# Minibinder mutants against an SseB family protein

The target is an SseB family protein from Actinomycetes.

Target sequence: MENDHVEPVEEGIYHVVRDPEFTALFMLGADDRAETVEDVDAELRLPDGSRWSASFMTLGAIERVMNRWRETGEYGGGAFFQCSDLVIVPKGGVAAMVDAFRAIVVEGPHGTLGNLE

Starting binder sequence: SDELILEQALEEIELKKKFFIERGHVIALDRFFKLLQYVKNAAERNGIDSSELEELEEDVEENPKKYSKEADVVFDRLRELAEEVLEELRRQ

Predicted starting complex, target first:
């Protein structure tokens, strides 16, 4: 709807979305679908050449991961969740994550996203 | 192409290793499995032996608490195996 400038997805591990203000790369897993993914790392590339890291998750994805950790003993058994560059989105799908990136670009990514330089 | 997939997976492995050391990324194993599946699928599509990738996958799945503390170890192993798959693919 608001971002109809989607370039063709390149072969490889990245799902690429091109916006007039930035390029977003989503590291989808082989079984992830761009329309529904709830847990994905992404890179924001700005026209000035800067690169920024985000870890997108829905609240449901966070809850599922913490519940799994309770069973496995990973990461304190799910007593807490703390993740660098975390961006919580209200629903799954790359479209919602691109909307988040657009908002972040307006505010500036410094302090919100991880600079990859 | 499968060569591109392997090249990008290797690049991503290096970024994740630096990221984990510097920033404490708690979902490291989830990302490890996504990358592992790409490497394993590329090997299988090209008739390249994936038994060591399957062994690594099983080891991490059966010992998630251990490898949550040693994510860099399993990312390094995956890098080694992905390099071997890429090298073999280029020989074909």

All complexes here are computer models, and every binding outcome is predicted from them rather than measured.

## Y38N

In the starting binder, the first baseline, Y38 of helix 2 lies against target I13, L28, G29 and A30 and hydrogen bonds to the L28 backbone. With asparagine there, predicted affinity is about the same. N38 keeps only the I13 contact, but binder H25 gains a hydrogen bond to target D41 and binder R31 meets target M27, which may offset the loss. The baseline keeps Y38.

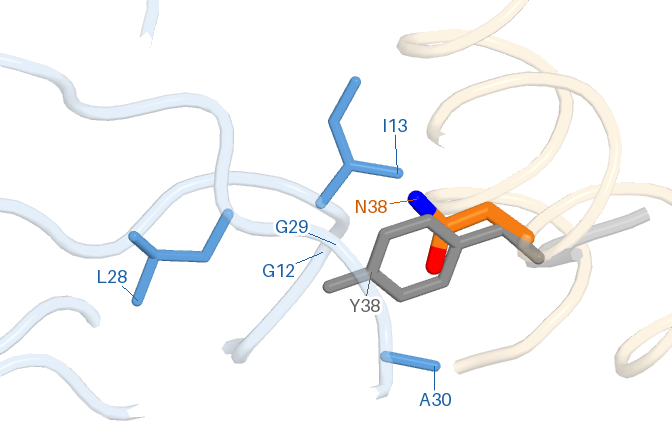
Y38N, with the old side chain in gray, the new one in orange, and target G12, I13, L28, G29 and A30 in blue. In every panel, a dashed line is a polar contact in that particular model; some don't hold up in repeat predictions, and the text doesn't count them.

## Y38H

This mutant puts histidine in place of the same tyrosine, beside target I13 and the L28 to A30 loop. Predicted affinity increases. The smaller ring retains the I13 and A30 contacts and the hydrogen bond to the L28 backbone. Elsewhere, binder R31 reaches target M27, and binder H25 loses its hydrogen bond to target S55. These changes do not clearly explain the gain. Y38H enters the baseline.

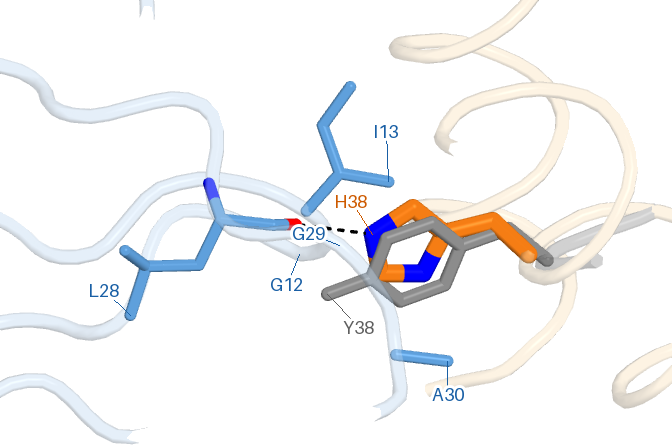
Y38H beside target I13, L28, G29 and A30.

## R23P

Proline replaces binder R23, a helix 1 residue that forms a salt bridge with target D85. Predicted affinity holds steady. P23 only grazes target S84, so the bridge appears dispensable. Proline usually disrupts helices, but may be tolerated this close to the following loop. R23 stays.

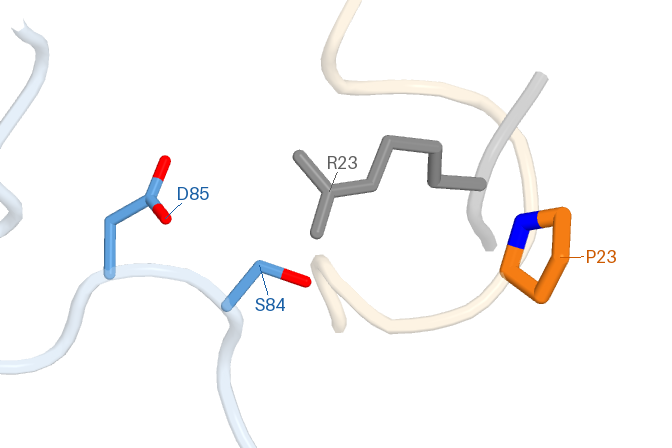
R23P with target S84 and D85.

## K65A

Binder K65, in helix 4, rests against target G73. Trimming it to alanine leaves predicted affinity essentially unchanged. A65 still touches G73, suggesting that this contact needs neither the length nor the charge of lysine. Binder H25 also regains its hydrogen bond to target S55. The mutation is not carried forward.

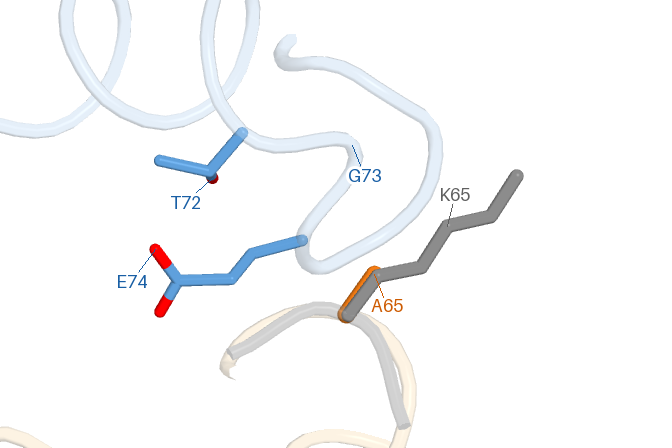
K65A near target T72, G73 and E74.

## S68R

Binder S68, also in helix 4, contacts target E74 and Y75 and here becomes arginine. There is no appreciable change in predicted affinity. The arginine touches the same pair without forming a salt bridge to E74, which may be why its charge adds nothing. Binder K16 gains contact with target M27, while binder V26 loses a backbone hydrogen bond to target Y75. Serine is retained.

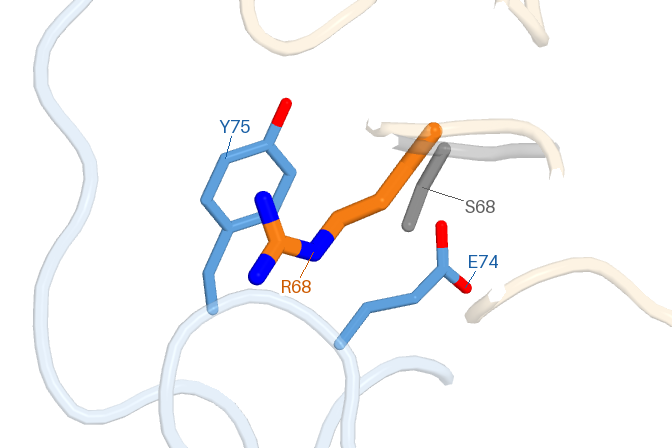
Binder mutation S68R beside target E74 and Y75.

## R23N

Binder R23, the salt bridge partner of target D85, is changed to the shorter, neutral asparagine. The mutant roughly matches the baseline in predicted affinity. Like proline, N23 gives up the bridge and only brushes target S84, further suggesting that this charge pair contributes little. The baseline is unchanged.

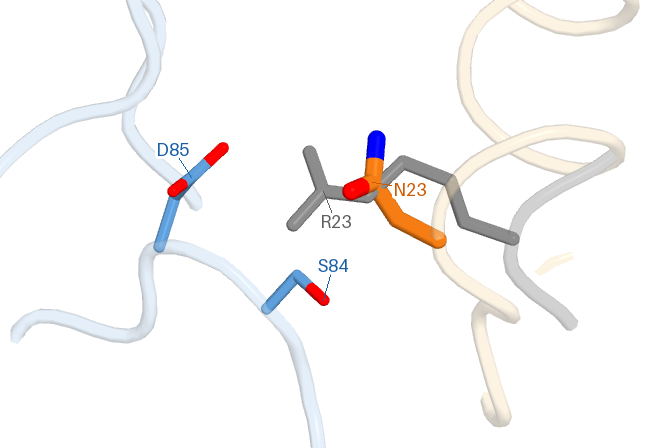
R23N with target S84 and D85.

## R31Q

In helix 2, binder R31 lies against target M27, D39, V40 and D41, forming salt bridges with both aspartates. Mutation to glutamine has little effect on predicted affinity. Q31 touches only M27 and D41, and both bridges are gone. One possible reason is that the cost of stripping water from the charged groups cancels much of their attraction. R31 remains.

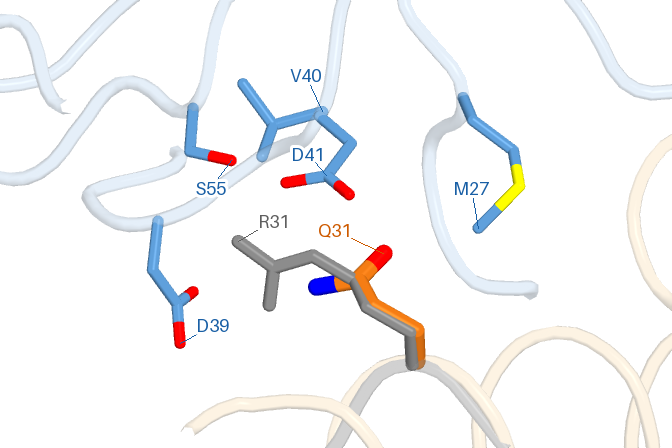
R31Q among target M27, D39, V40, D41 and S55.

## I27L

Binder I27 sits in the loop after helix 1, touching target F81 and C83 in the current baseline. When it becomes leucine, predicted affinity increases. L27 contacts target M57 and C83. Leucine branches farther from the backbone and may fit this hydrophobic patch better, although isoleucine also reaches M57 in the starting model.

The hydrogen bond from binder H25 to target S55 returns, while binder R23 loses its bridge to target D85 and binder V26 its backbone hydrogen bond to target Y75. I27L joins Y38H in the baseline.

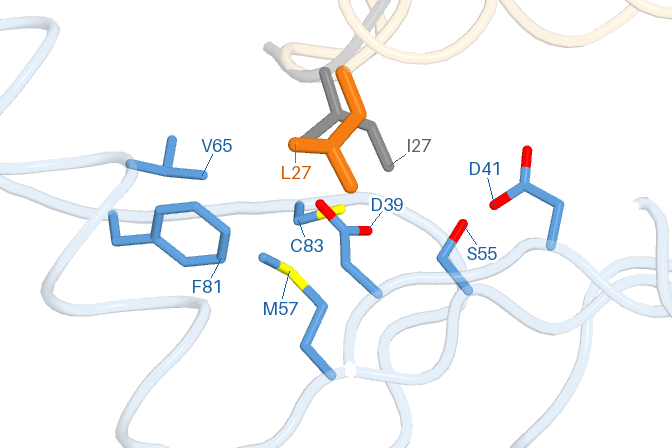
I27L with surrounding target residues, including M57, V65, F81 and C83.

## Q8H

Histidine replaces binder Q8 of helix 1, which hydrogen bonds to the backbone of target E11 and I13 and lies against I13 and Y14. Predicted affinity stays level. H8 preserves these interactions and also leans on E11, so either polar side chain seems able to serve this stretch of backbone. Contacts around the binder loop shift with no evident net benefit, and Q8 is kept.

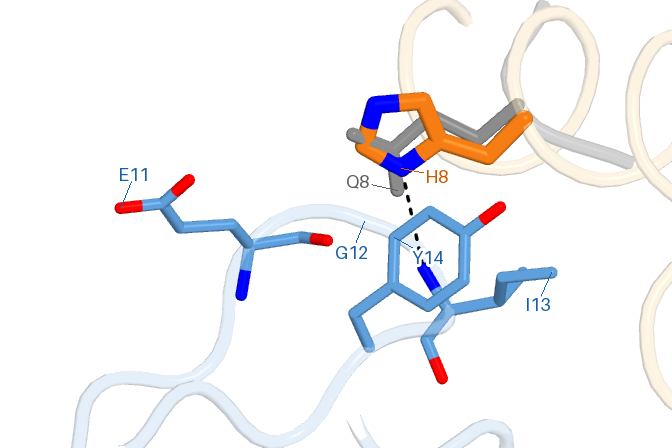
Q8H alongside target E11, G12, I13 and Y14.

## K65N

This mutant swaps binder K65, in contact with target G73, for asparagine. Predicted affinity scarcely moves. N65 only skims target T72, G73 and E74. Together with the alanine mutant, this suggests that the side chain here matters little. The baseline retains lysine.

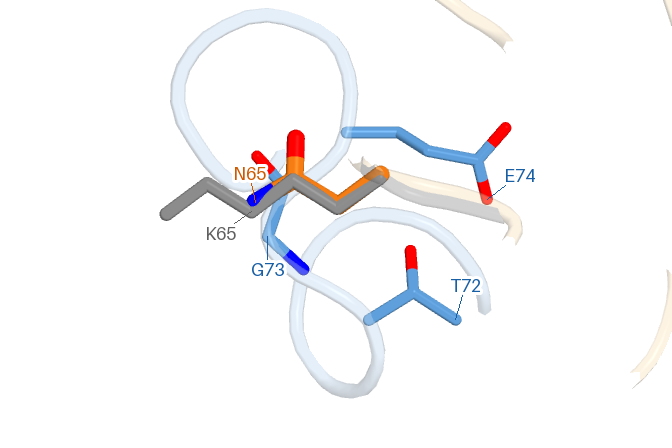
K65N near target T72, G73 and E74.

## L4T

Near the start of helix 1, binder L4 touches target G12. Threonine in its place gives about the same predicted affinity. The shorter T4 hardly reaches G12, so the leucine contact is probably peripheral. The mutation is set aside.

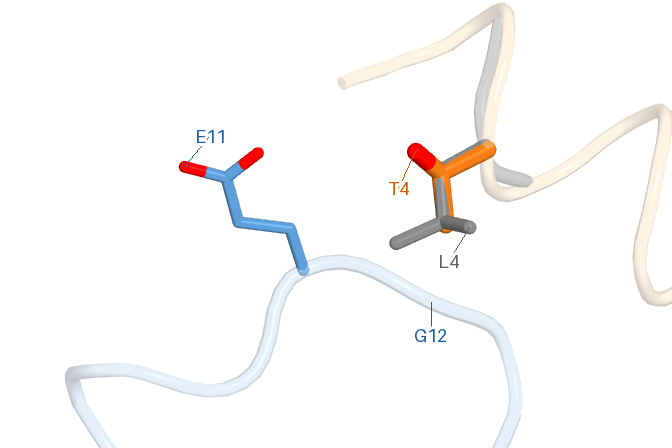
L4T beside target E11 and G12.

## H25Y

Binder loop residue H25 hydrogen bonds to target S55 and the S84 backbone, and sits against C83 and S84. On mutation to tyrosine, predicted affinity increases. Y25 gives up S84 but keeps the C83 contact, hydrogen bonds to both target D41 and S55, and makes a backbone hydrogen bond to target Y75. The longer side chain plausibly carries its hydroxyl to the polar pair while its ring stays against C83.

Binder L27 also picks up target F81, and binder R23 recovers its bridge to target D85, though a few other packing contacts are lost. The baseline now carries H25Y, I27L and Y38H.

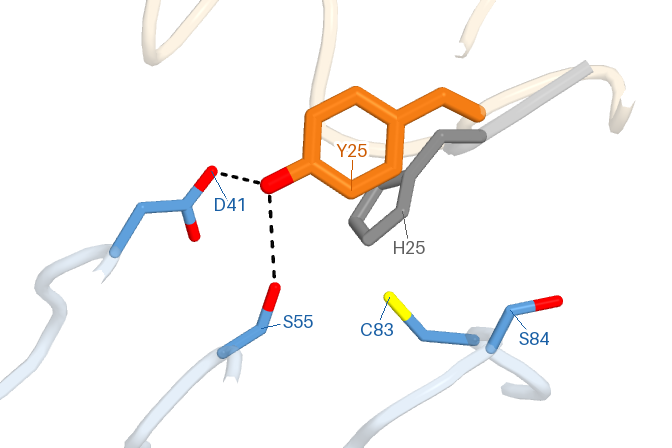
H25Y with target D41, S55, C83 and S84.

## Y25N

Asparagine replaces binder Y25, whose side chain engages target D41, S55 and C83. Predicted affinity decreases. N25 keeps only the backbone hydrogen bond to target Y75. Asparagine is likely too short to reach the polar partners and has no ring to lay against C83, so polarity alone seems insufficient here. Y25 stays.

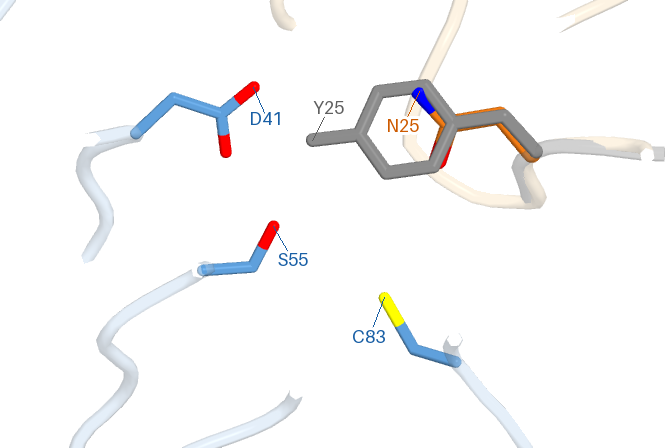
Y25N with target D41, S55 and C83.

## Q37M

Binder Q37, in helix 2, contacts target A30 and is changed to methionine. Predicted affinity is comparable to the baseline's. M37 touches A30 and nothing more, so the more hydrophobic side chain apparently finds no extra surface to bury. Glutamine is kept.

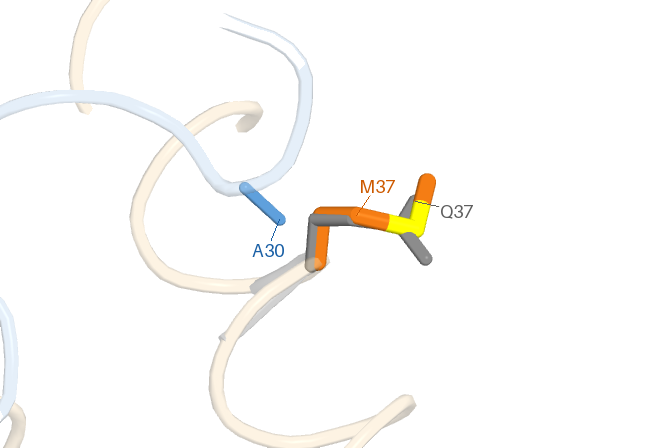
Q37M next to target A30.

## H38Y

Binder H38 touches target I13, G29 and A30 and hydrogen bonds to the L28 backbone. Restoring the starting tyrosine leaves predicted affinity about where it is. Y38 makes the same interactions and also lies against L28. Histidine's earlier advantage thus does not show with Y25 and L27 present, for reasons the contacts leave unclear. H38 remains in the baseline.

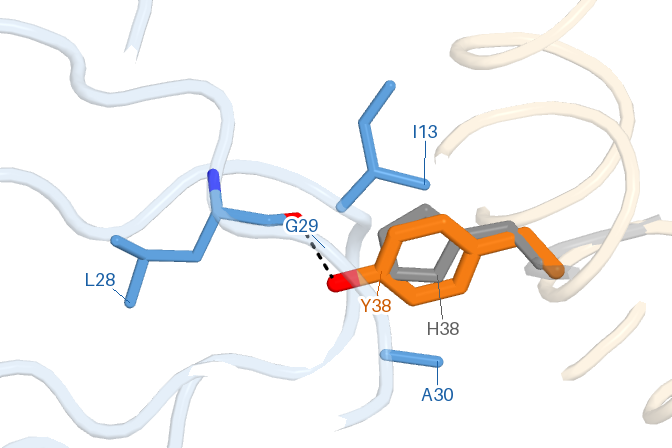
H38Y beside target I13, L28, G29 and A30.

## P64R

In helix 4, binder P64 rests on target T72 and E74. With arginine there, predicted affinity shows no real change. R64 keeps both contacts and forms a salt bridge with E74, but also comes up against the positively charged target R68. Attraction and repulsion may cancel. The mutation is not adopted.

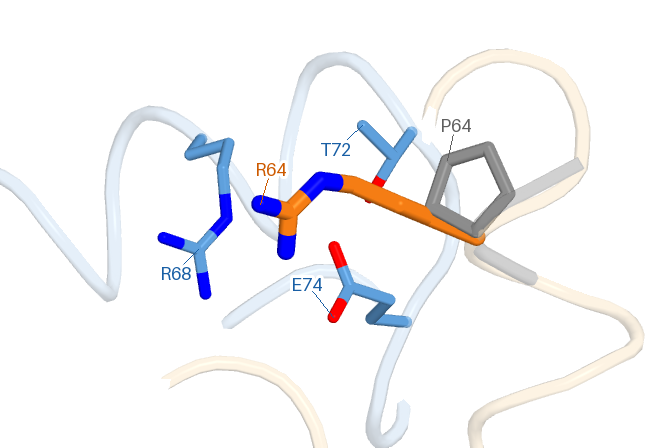
P64R with target R68, T72 and E74.

## Final design

The best design of the series carries H25Y, I27L and Y38H. Its predicted affinity is far higher than that of the starting binder, and its interface is modelled with confidence.

Final binder sequence: SDELILEQALEEIELKKKFFIERGYVLALDRFFKLLQHVKNAAERNGIDSSELEELEEDVEENPKKYSKEADVVFDRLRELAEEVLEELRRQ

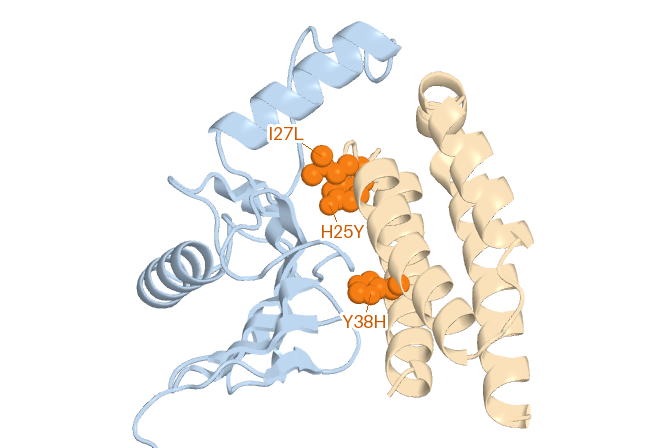
The final complex, with the target in pale blue, the binder in pale orange, and the side chains changed by H25Y, I27L and Y38H as orange spheres.

## What the predictions favor

The clearest preferences lie in the binder loop after helix 1. At position 25, the predictions favor tyrosine, which can rest on target C83 while hydrogen bonding to target D41 and S55. At position 27, they favor leucine over isoleucine against hydrophobic target M57, F81 and C83. At position 38 in helix 2, histidine and tyrosine both offer a ring that hydrogen bonds to the target L28 backbone, with histidine ahead only in the starting background.

Around these positions, binder V26 lies against target W69, Y75 and C83, and binder E12 hydrogen bonds to target Y14. Binder K16, D30 and K34 pair with target D41, R68 and D32, respectively. These binder residues are never varied, so their importance is untested.

Binder positions 4, 8, 23, 31, 37, 64, 65 and 68 accept the mutations tried with little change in predicted affinity, even when salt bridges are lost or added. The predictions give no reason to add arginine near target E74, and they disfavor replacing the ring at binder position 25 with a short polar side chain such as asparagine.